Fitting a nanobody to a DUF3781 domain-containing protein from Leuconostoc

A surface that mixes greasy side chains with charges of both signs poses a chemical problem. A binder must cover the nonpolar groups, yet every charge it shields from water needs a new partner. The site considered here, on a DUF3781 domain-containing protein from Leuconostoc, is such a surface, formed largely by strands and neighboring loops. The binder is a nanobody (VHH) of 119 residues.

Target sequence: MTHELLKVIQSRVCYTDSVYQRVNKKLSRDMSPAQIEALVQRVLNNELTSILCQGKNYYIEDKIEDVVLTINRNNYRLITINKLQRTTK

Starting nanobody: QVQLVESGGGLVQPGGSLRLSCAASGSVSSLLRVGWYRQAPGEQRESVASMNAEGGTEYADSVKGRFTISRDNAKNTVALQMNSLKPEDTAVYYCHAAKIVNLDIKNYWGQGTQVTVSS

Backbone model:
């Protein structure tokens, strides 16, 4: 069930021009649009991801990439990406 | 705003067990992640155990097989069952929660509870 939802999100996710700058600011990185889209696809393809469905958004956590995606559940726009903020060992 | 209150710490002999409990002021089912961290004097705070929104768990290598995190959504509590305790488990243990607030991740911490394993 979570697996099928991830595939739907993966096929429908879309991007606004403003989201790329927002993602780089949130992650403190300097990625191209293509690199950001590749990151999103890696997260959505990861077997270990989890989804929290809350309000208008899906929140998709990936501990390998150490990020949380925020995707609007109505129009599938990527809203932002945050660091997962795990402690170091 | 999430308030977290730990309980169940104390003094225990090596090989003993303790169960830590964390009461949350809000719904634990709405949290992105809940967990337990610990900090020994002079050390950095480290993750011990965590549970994601779908119930998946993660443990530090040093506690795998000895500690078990659990969540009770009806009681809004998170627990850490600690078995086969060792002197190196001595630390202040903190309940932690991550919540999505206005497109950001907000982290909330309890006050901490002392666990002491005498050698």
């Amino acid at each position: 069930m979570t697996h099928e939802l991830l595939k739907v999100i993966q096929s429908r996710v879309c991007y606004t021009d403003s989201v790329y700058q927002r993602v780089n600011k949130k992650l403190s990185r300097d990625m191209s649009p293509a690199q950001i889209e590749a990151l999103v696809q890696r997260v959505l393809n990861n077997e270990l991801t989890s989804i929290l469905c809350q309000g208008k958004n899906y929140y998709i956590e990936d501990k390998i990439e150490d990020v949380v995606l925020t995707i609007n559940r109505n129009n599938y726009r990527l809203i932002t990406i945050n660091k997962l903020q795990r402690t170091t060992k | 705003q999430v308030q977290l209150v730990e309980s169940g710490g104390g003094l225990v002999q090596p090989g003993g067990s303790l169960r830590l409990s964390c009461a949350a002021s809000g719904s634990v089912s709405s949290l992105l992640r809940v967990g337990w961290y610990r900090q020994a004097p002079g050390e950095q705070r480290e993750s011990v155990a965590s549970m994601n929104a779908e119930g998946g768990t993660e443990y530090a290598d040093s506690v795998k097989g000895r500690f078990t995190i659990s969540r009770d959504n009806a009681k809004n509590t998170v627990a850490l069952q600690m078995n086969s305790l060792k002197p190196e488990d001595t630390a202040v243990y903190y309940c932690h929660a991550a919540k999505i607030v206005n497109l950001d991740i907000k982290n909330y911490w309890g006050q901490g509870t002392q666990v002491t394993v005498s050698s």

All structures and outcomes described here come from a model's predictions, and none from an experiment. Residues are numbered sequentially along each chain rather than by an antibody scheme. Edits are always in the nanobody, and target residues are marked as such.

At the outset, CDR2 rests on target Ser50 to Leu52, while CDR3 reaches target Tyr59, Val68, Ile79 and Asn82. Salt bridges join nanobody Arg33, Glu58 and Asp104 to target Glu61, Arg86 and Lys26, respectively. Each variant is built from and compared with the working design, the best so far, which is initially the starting nanobody.

Variant 1 is p.Leu103Glu/p.Asp104Glu, in CDR3. Leu103 packs against target Ile79 and hydrogen-bonds through its backbone to target Asn82, while Asp104 pairs with target Lys26. The variant is far inferior by the score, and the model cannot place it confidently. Putting a charge against a nonpolar side chain may be costly, but the two edits cannot be separated here.

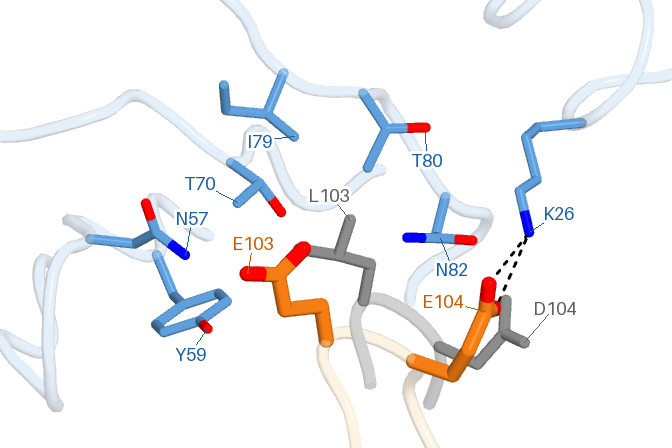
The p.Leu103Glu/p.Asp104Glu edits near target Lys26, Ile79 and Asn82, with old side chains gray, new ones orange and target residues blue. Dashes in these pictures mark polar contacts in a single prediction; the text goes by what most predictions agree on, which may be fewer bonds.

Variant 2 makes p.Asp104Glu alone, lengthening the acid that pairs with target Lys26 by one methylene. It comes out behind in the prediction, again without a reliable pose. The charge is unchanged, so the extra reach or flexibility presumably fits poorly in the loop as it stands.

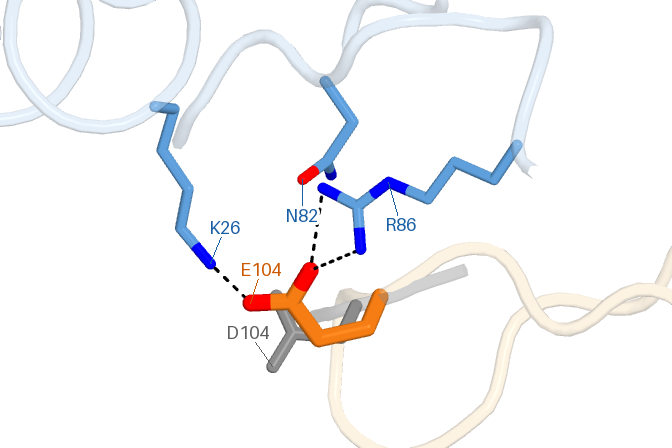
The p.Asp104Glu edit with target Lys26, Asn82 and Arg86.

Variant 3 is p.Leu32Phe/p.Arg33Ala/p.Asn107Ser. In CDR1, Leu32 grazes target Leu52, Glu61 and Val68, and Arg33 bridges to target Glu61 while lying near the like charge of target Arg86. In CDR3, Asn107 hydrogen-bonds to target Gln85. The prediction puts this variant far behind and gives no dependable placement. Alanine cannot form the salt bridge, a plausible cost, though either other edit could contribute.

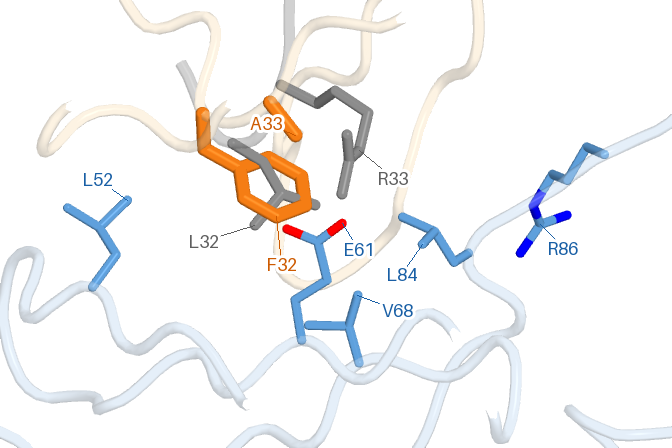
The p.Leu32Phe and p.Arg33Ala edits with target Leu52, Glu61, Val68 and Arg86.

Variant 4 brings p.Ser30His/p.Leu32Trp/p.Asn52Thr. Ser30 brushes target Leu52 and Gln54, Leu32 has the same light contacts as before, and Asn52 in CDR2 rests on target Ser50. By the score the result is far inferior, and its position is uncertain. Two larger rings may crowd CDR1, since a light contact need not mean spare room, but the threonine could also be responsible.

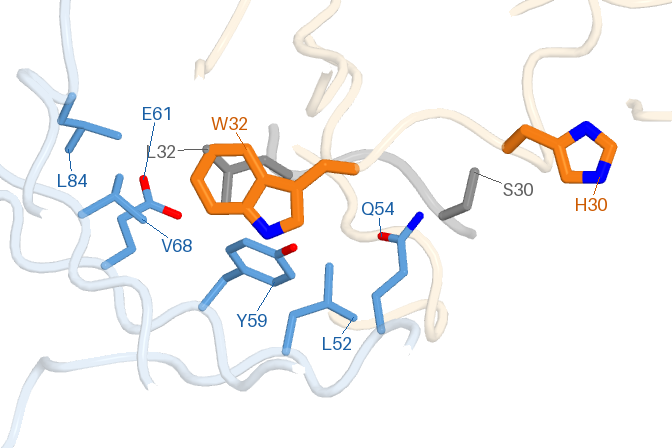
The p.Leu32Trp and p.Ser30His edits with target Leu52, Gln54, Tyr59 and Val68.

Variant 5 pairs p.Ala98Ile with p.Asp104Glu. Ala98, early in CDR3, has no consistent contact with the target, and Asp104 holds its salt bridge to target Lys26. The pair comes out ahead in the prediction and becomes the working design. Ile98 only skims target Leu84, and Glu104 only skims target Lys26. Elsewhere, Leu32 settles on target Val68 and Arg33 on target Lys63, despite their like charges, while Asn107 loses its hydrogen bond. Because this variant differs from variant 2 only at position 98, the isoleucine makes the difference when Glu104 is present. It may brace CDR3 and shift how the nanobody sits.

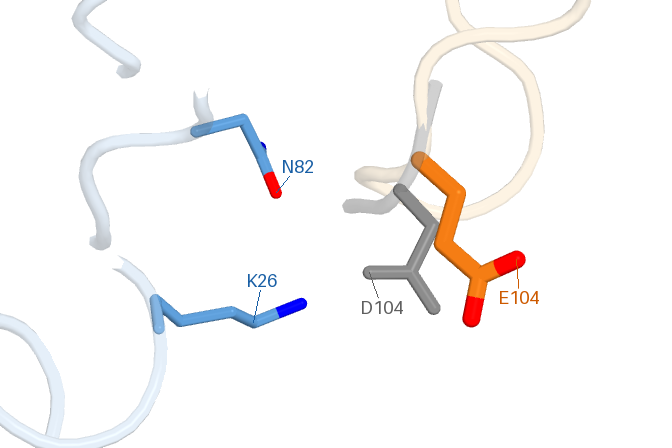
The p.Asp104Glu edit with target Lys26 and Asn82.

Variant 6 is p.Arg33Lys/p.Glu54Tyr. Arg33 bridges to target Glu61 and lies against target Lys63. Glu54, in CDR2, now hydrogen-bonds to target Thr2 and packs on it and on target Ser50. This variant falls far behind in the prediction, with no trustworthy pose. Lysine keeps the charge but lacks arginine's broad hydrogen-bonding head, and tyrosine replaces an acid with a bulky ring. Either might upset these polar contacts.

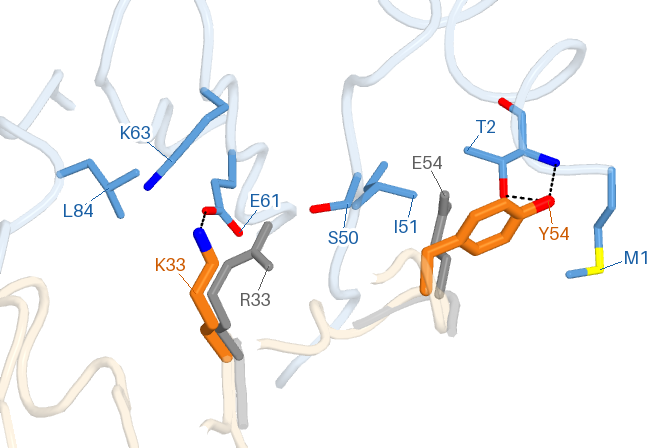
The p.Glu54Tyr and p.Arg33Lys edits with target Thr2, Ser50, Glu61 and Lys63.

Variant 7 carries the single edit p.Leu32Ile, at a leucine that now packs against target Glu61 and Val68. It is superior by the score and is carried forward. Ile32 contacts target Leu52, Tyr59 and Glu61. In CDR3, Ile100 gains packing on target Val68, and Leu103 adds a backbone hydrogen bond to target Lys26. The two isomers are the same size, so the gain probably comes from shape: branching nearer the backbone seems to suit this largely nonpolar patch.

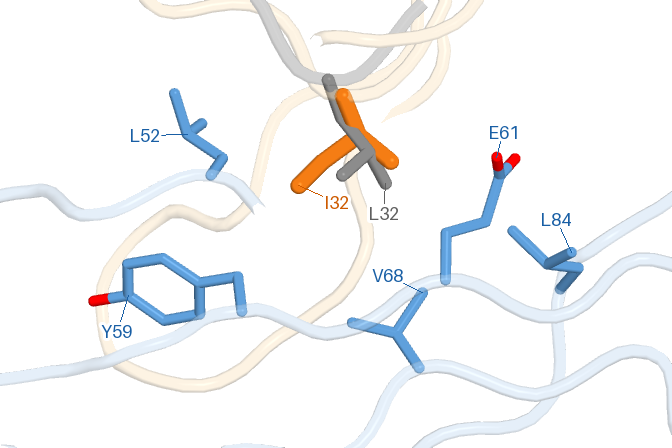
The p.Leu32Ile edit with target Leu52, Tyr59, Glu61 and Val68.

Variant 8 makes p.Leu103Glu by itself. Leu103 lies on target Ile79, with backbone hydrogen bonds to target Lys26 and Asn82. The score rates the variant far inferior, and the model settles on no firm placement. In this version of the loop, the carboxylate may give up water without finding a partner to compensate.

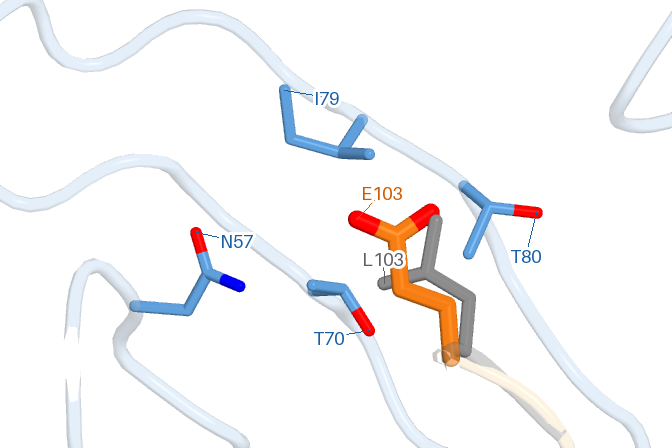
The p.Leu103Glu edit with target Asn57, Thr70, Ile79 and Thr80.

Variant 9 is p.Leu31Phe/p.Ile32Leu/p.Ile98Ala. Leu31 in CDR1 grazes target Leu52, Ile32 packs on target Leu52, Tyr59 and Glu61, and Ile98 skims target Leu84. It comes out far behind in the prediction. Phe31 touches no more than leucine did, Leu32 packs only on target Val68, and Ala98 has no lasting contact. The contacts that Ile100 and Leu103 gained in variant 7 disappear. Undoing two earlier edits is the likely cause, leaving the effect of Phe31 unknown.

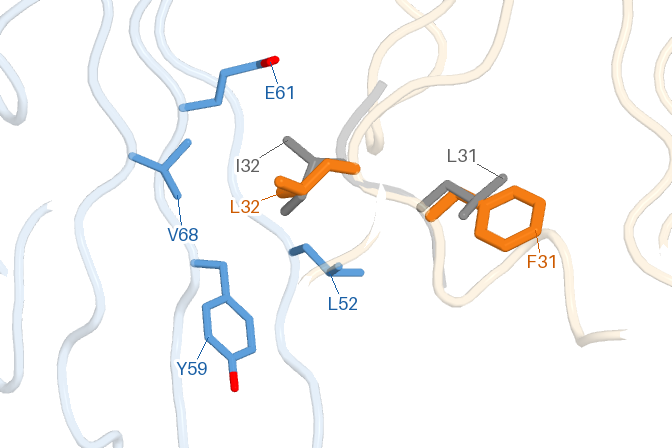
The p.Ile32Leu and p.Leu31Phe edits with target Leu52, Tyr59, Glu61 and Val68.

Variant 10 combines p.Arg33Tyr/p.Asn52Tyr/p.Ala53Thr. Arg33 pairs with target Glu61, Asn52 rests on target Ser50, and Ala53 lies lightly along target Ser50 to Leu52. The combination is far inferior by the score and cannot be positioned with confidence. It removes the charge facing target Glu61 and enlarges two residues beside a target strand, so lost attraction and crowding are both possible.

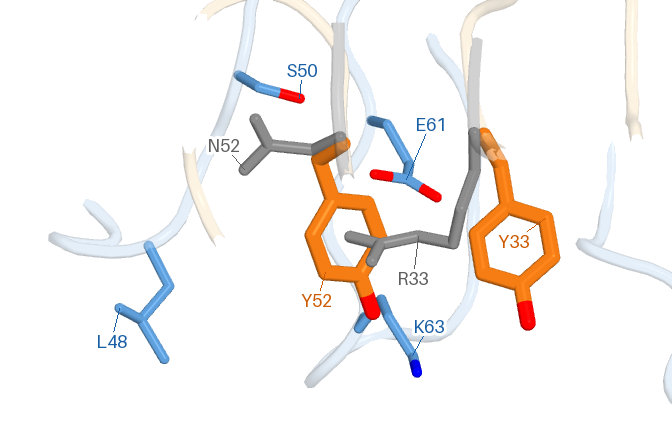
The p.Asn52Tyr and p.Arg33Tyr edits, laid onto the earlier design's pose, with target Leu48, Ser50, Glu61 and Lys63.

Variant 11, p.Asn102Asp, changes a CDR3 residue that makes no regular contact with the target. It comes out about level in the prediction, and the working design stays as it is. Asp102 finds no partner either, which suggests that a similarly shaped side chain can carry a charge here with little consequence.

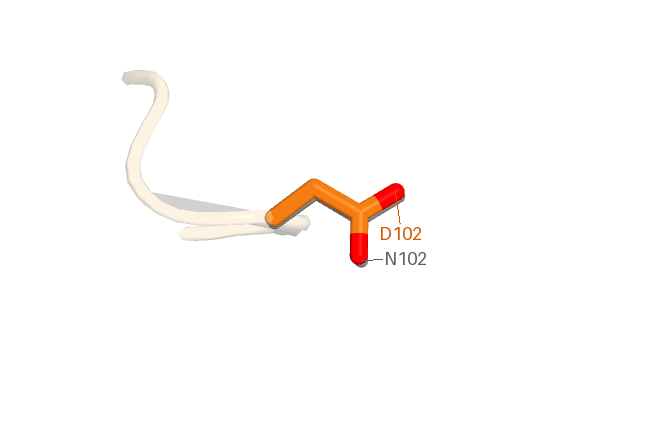
The p.Asn102Asp edit, with no target residue close enough to be drawn.

Variant 12 is p.Asn107Leu, at an asparagine that once again hydrogen-bonds to target Gln85. The prediction leaves it far behind, with an unresolved pose. Leucine is close to asparagine in size, but its side chain cannot hydrogen-bond, so this target loop appears to prefer a polar neighbor.

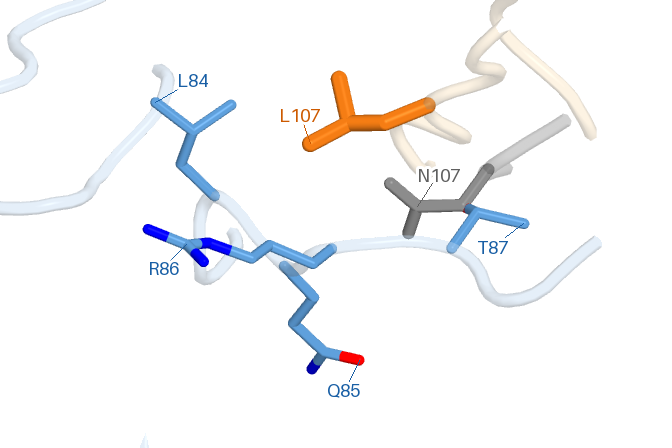
The p.Asn107Leu edit with target Leu84, Gln85, Arg86 and Thr87.

Variant 13 is p.Glu54Ser/p.Leu103Gln/p.Asn107Leu. Glu54 packs on target Ser50 and hydrogen-bonds to the backbone of target Ile51, Leu103 covers target Ile79, and Asn107 bonds to target Gln85. This set is far inferior by the score and also lacks a credible placement. Since p.Asn107Leu does comparable harm alone, little can be concluded about the other two edits.

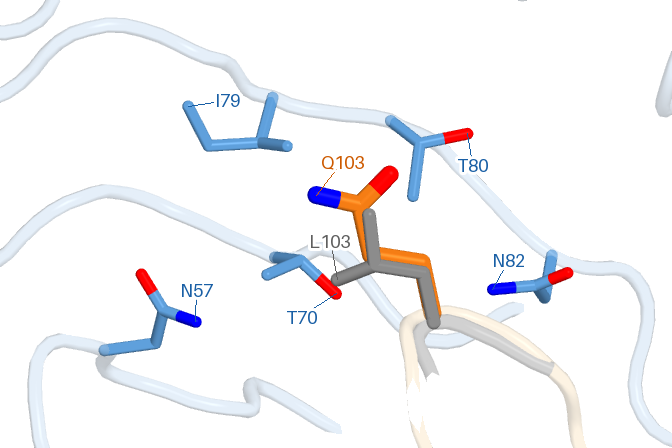
The p.Leu103Gln edit, laid onto the earlier design's pose, with target Asn57, Thr70, Ile79 and Asn82.

Variant 14 introduces p.Ile100Pro in CDR3, where the isoleucine packs on target Tyr59 and Val68. It comes out ahead in the prediction and takes over as the working design. Pro100 packs on target Leu52 and Tyr59, Ile32 trades target Leu52 for target Val68, and Arg33 adds packing on target Glu61. Positions 32 and 100 thus swap partners and keep the patch covered. Proline's ring also restricts the backbone, which may hold CDR3 in a suitable shape.

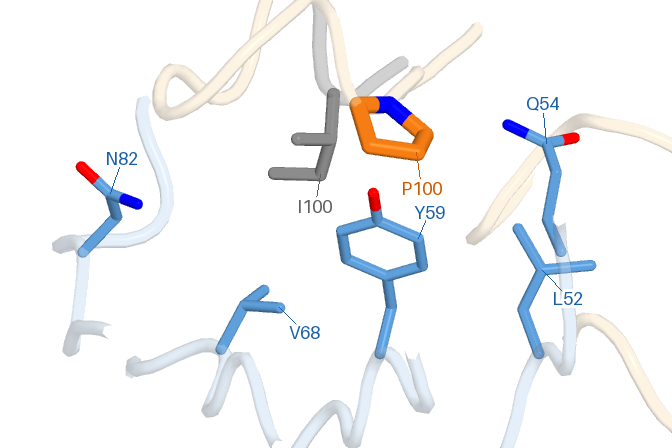
The p.Ile100Pro edit with target Leu52, Gln54, Tyr59 and Val68.

Variant 15 is p.Ile105Thr/p.Asn107Leu. Ile105 in CDR3 packs on target Val68 and Asn82, while Asn107 lies against target Gln85 and hydrogen-bonds to its backbone. The variant is inferior by the score. Thr105 hydrogen-bonds to target Asn82 and packs on it and on target Leu84, but leaves target Val68. Leu107 rests on target Arg86 instead of target Gln85. The new contacts apparently do not repay the lost ones, although neither edit's share is clear.

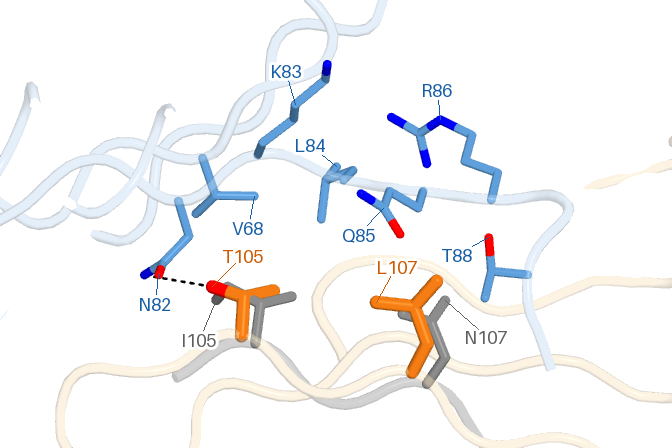
The p.Ile105Thr/p.Asn107Leu edits with target Val68, Asn82, Leu84, Gln85 and Arg86.

Variant 16 is p.Leu31Phe/p.Leu103Glu/p.Lys106Ala. Leu31 grazes target Leu52, Leu103 makes backbone hydrogen bonds to target Lys26 and Asn82, and Lys106 in CDR3 has no stable contact. The variant is superior by the score, and all three edits are kept. Phe31 still only grazes target Leu52, and Ala106 stays clear of the target. Glu103 hydrogen-bonds to target Asn57, makes a backbone hydrogen bond to target Thr70, and packs on target Ile79. The acid that fared badly in variants 1 and 8 now has polar partners, perhaps because Pro100 or the removal of Lys106 repositions the loop. No single edit can be given the credit.

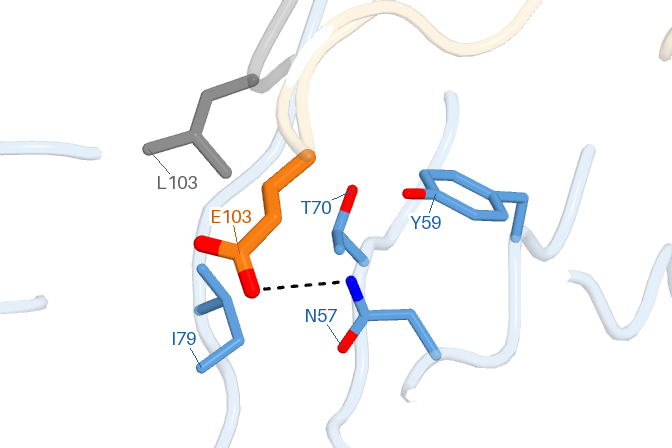
The p.Leu103Glu edit with target Asn57, Tyr59, Thr70 and Ile79.

Variant 16 is the best design overall and comes out far ahead of the start in the prediction, with a confidently modelled interface. It carries p.Leu31Phe/p.Leu32Ile/p.Ala98Ile/p.Ile100Pro/p.Leu103Glu/p.Asp104Glu/p.Lys106Ala.

Final nanobody: QVQLVESGGGLVQPGGSLRLSCAASGSVSSFIRVGWYRQAPGEQRESVASMNAEGGTEYADSVKGRFTISRDNAKNTVALQMNSLKPEDTAVYYCHAIKPVNEEIANYWGQGTQVTVSS

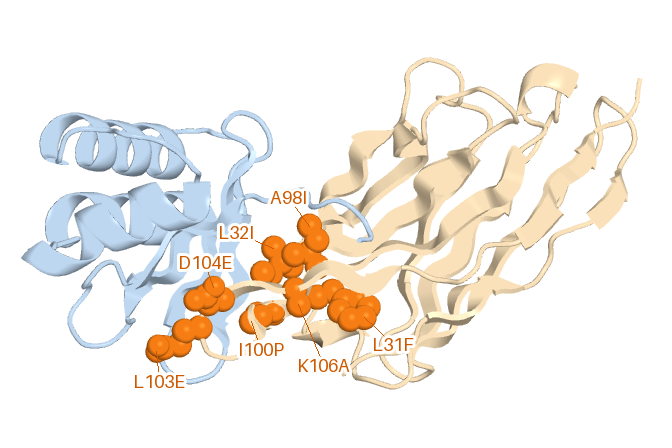
The whole final complex, with the target pale blue, the nanobody pale orange and side chains that differ from the start as orange spheres.

For this target, the predictions favor compact nonpolar side chains over target Leu52, Tyr59 and Val68, supplied by nanobody Ile32, Pro100 and Ile105, with Ile98 in apparent support. Around them, they favor matched charges: Arg33 with target Glu61, Glu58 with target Lys63, and Glu104 with target Lys26. Along target Ser50 to Leu52, the preferred designs keep Asn52 and Ala53 small and retain Glu54 for hydrogen bonds to target Thr2 and the backbone of target Ile51. The acids at 103 and 104 depend on context, as each loses ground alone and appears in a better design only alongside other CDR3 edits.

The predictions argue against leucine in place of Asn107, even though that asparagine's hydrogen bond comes and goes. They also disfavor variants that replace Arg33, put an aromatic ring at 32 or add bulk to CDR2, with the caution that those changes are seen only in combination with others.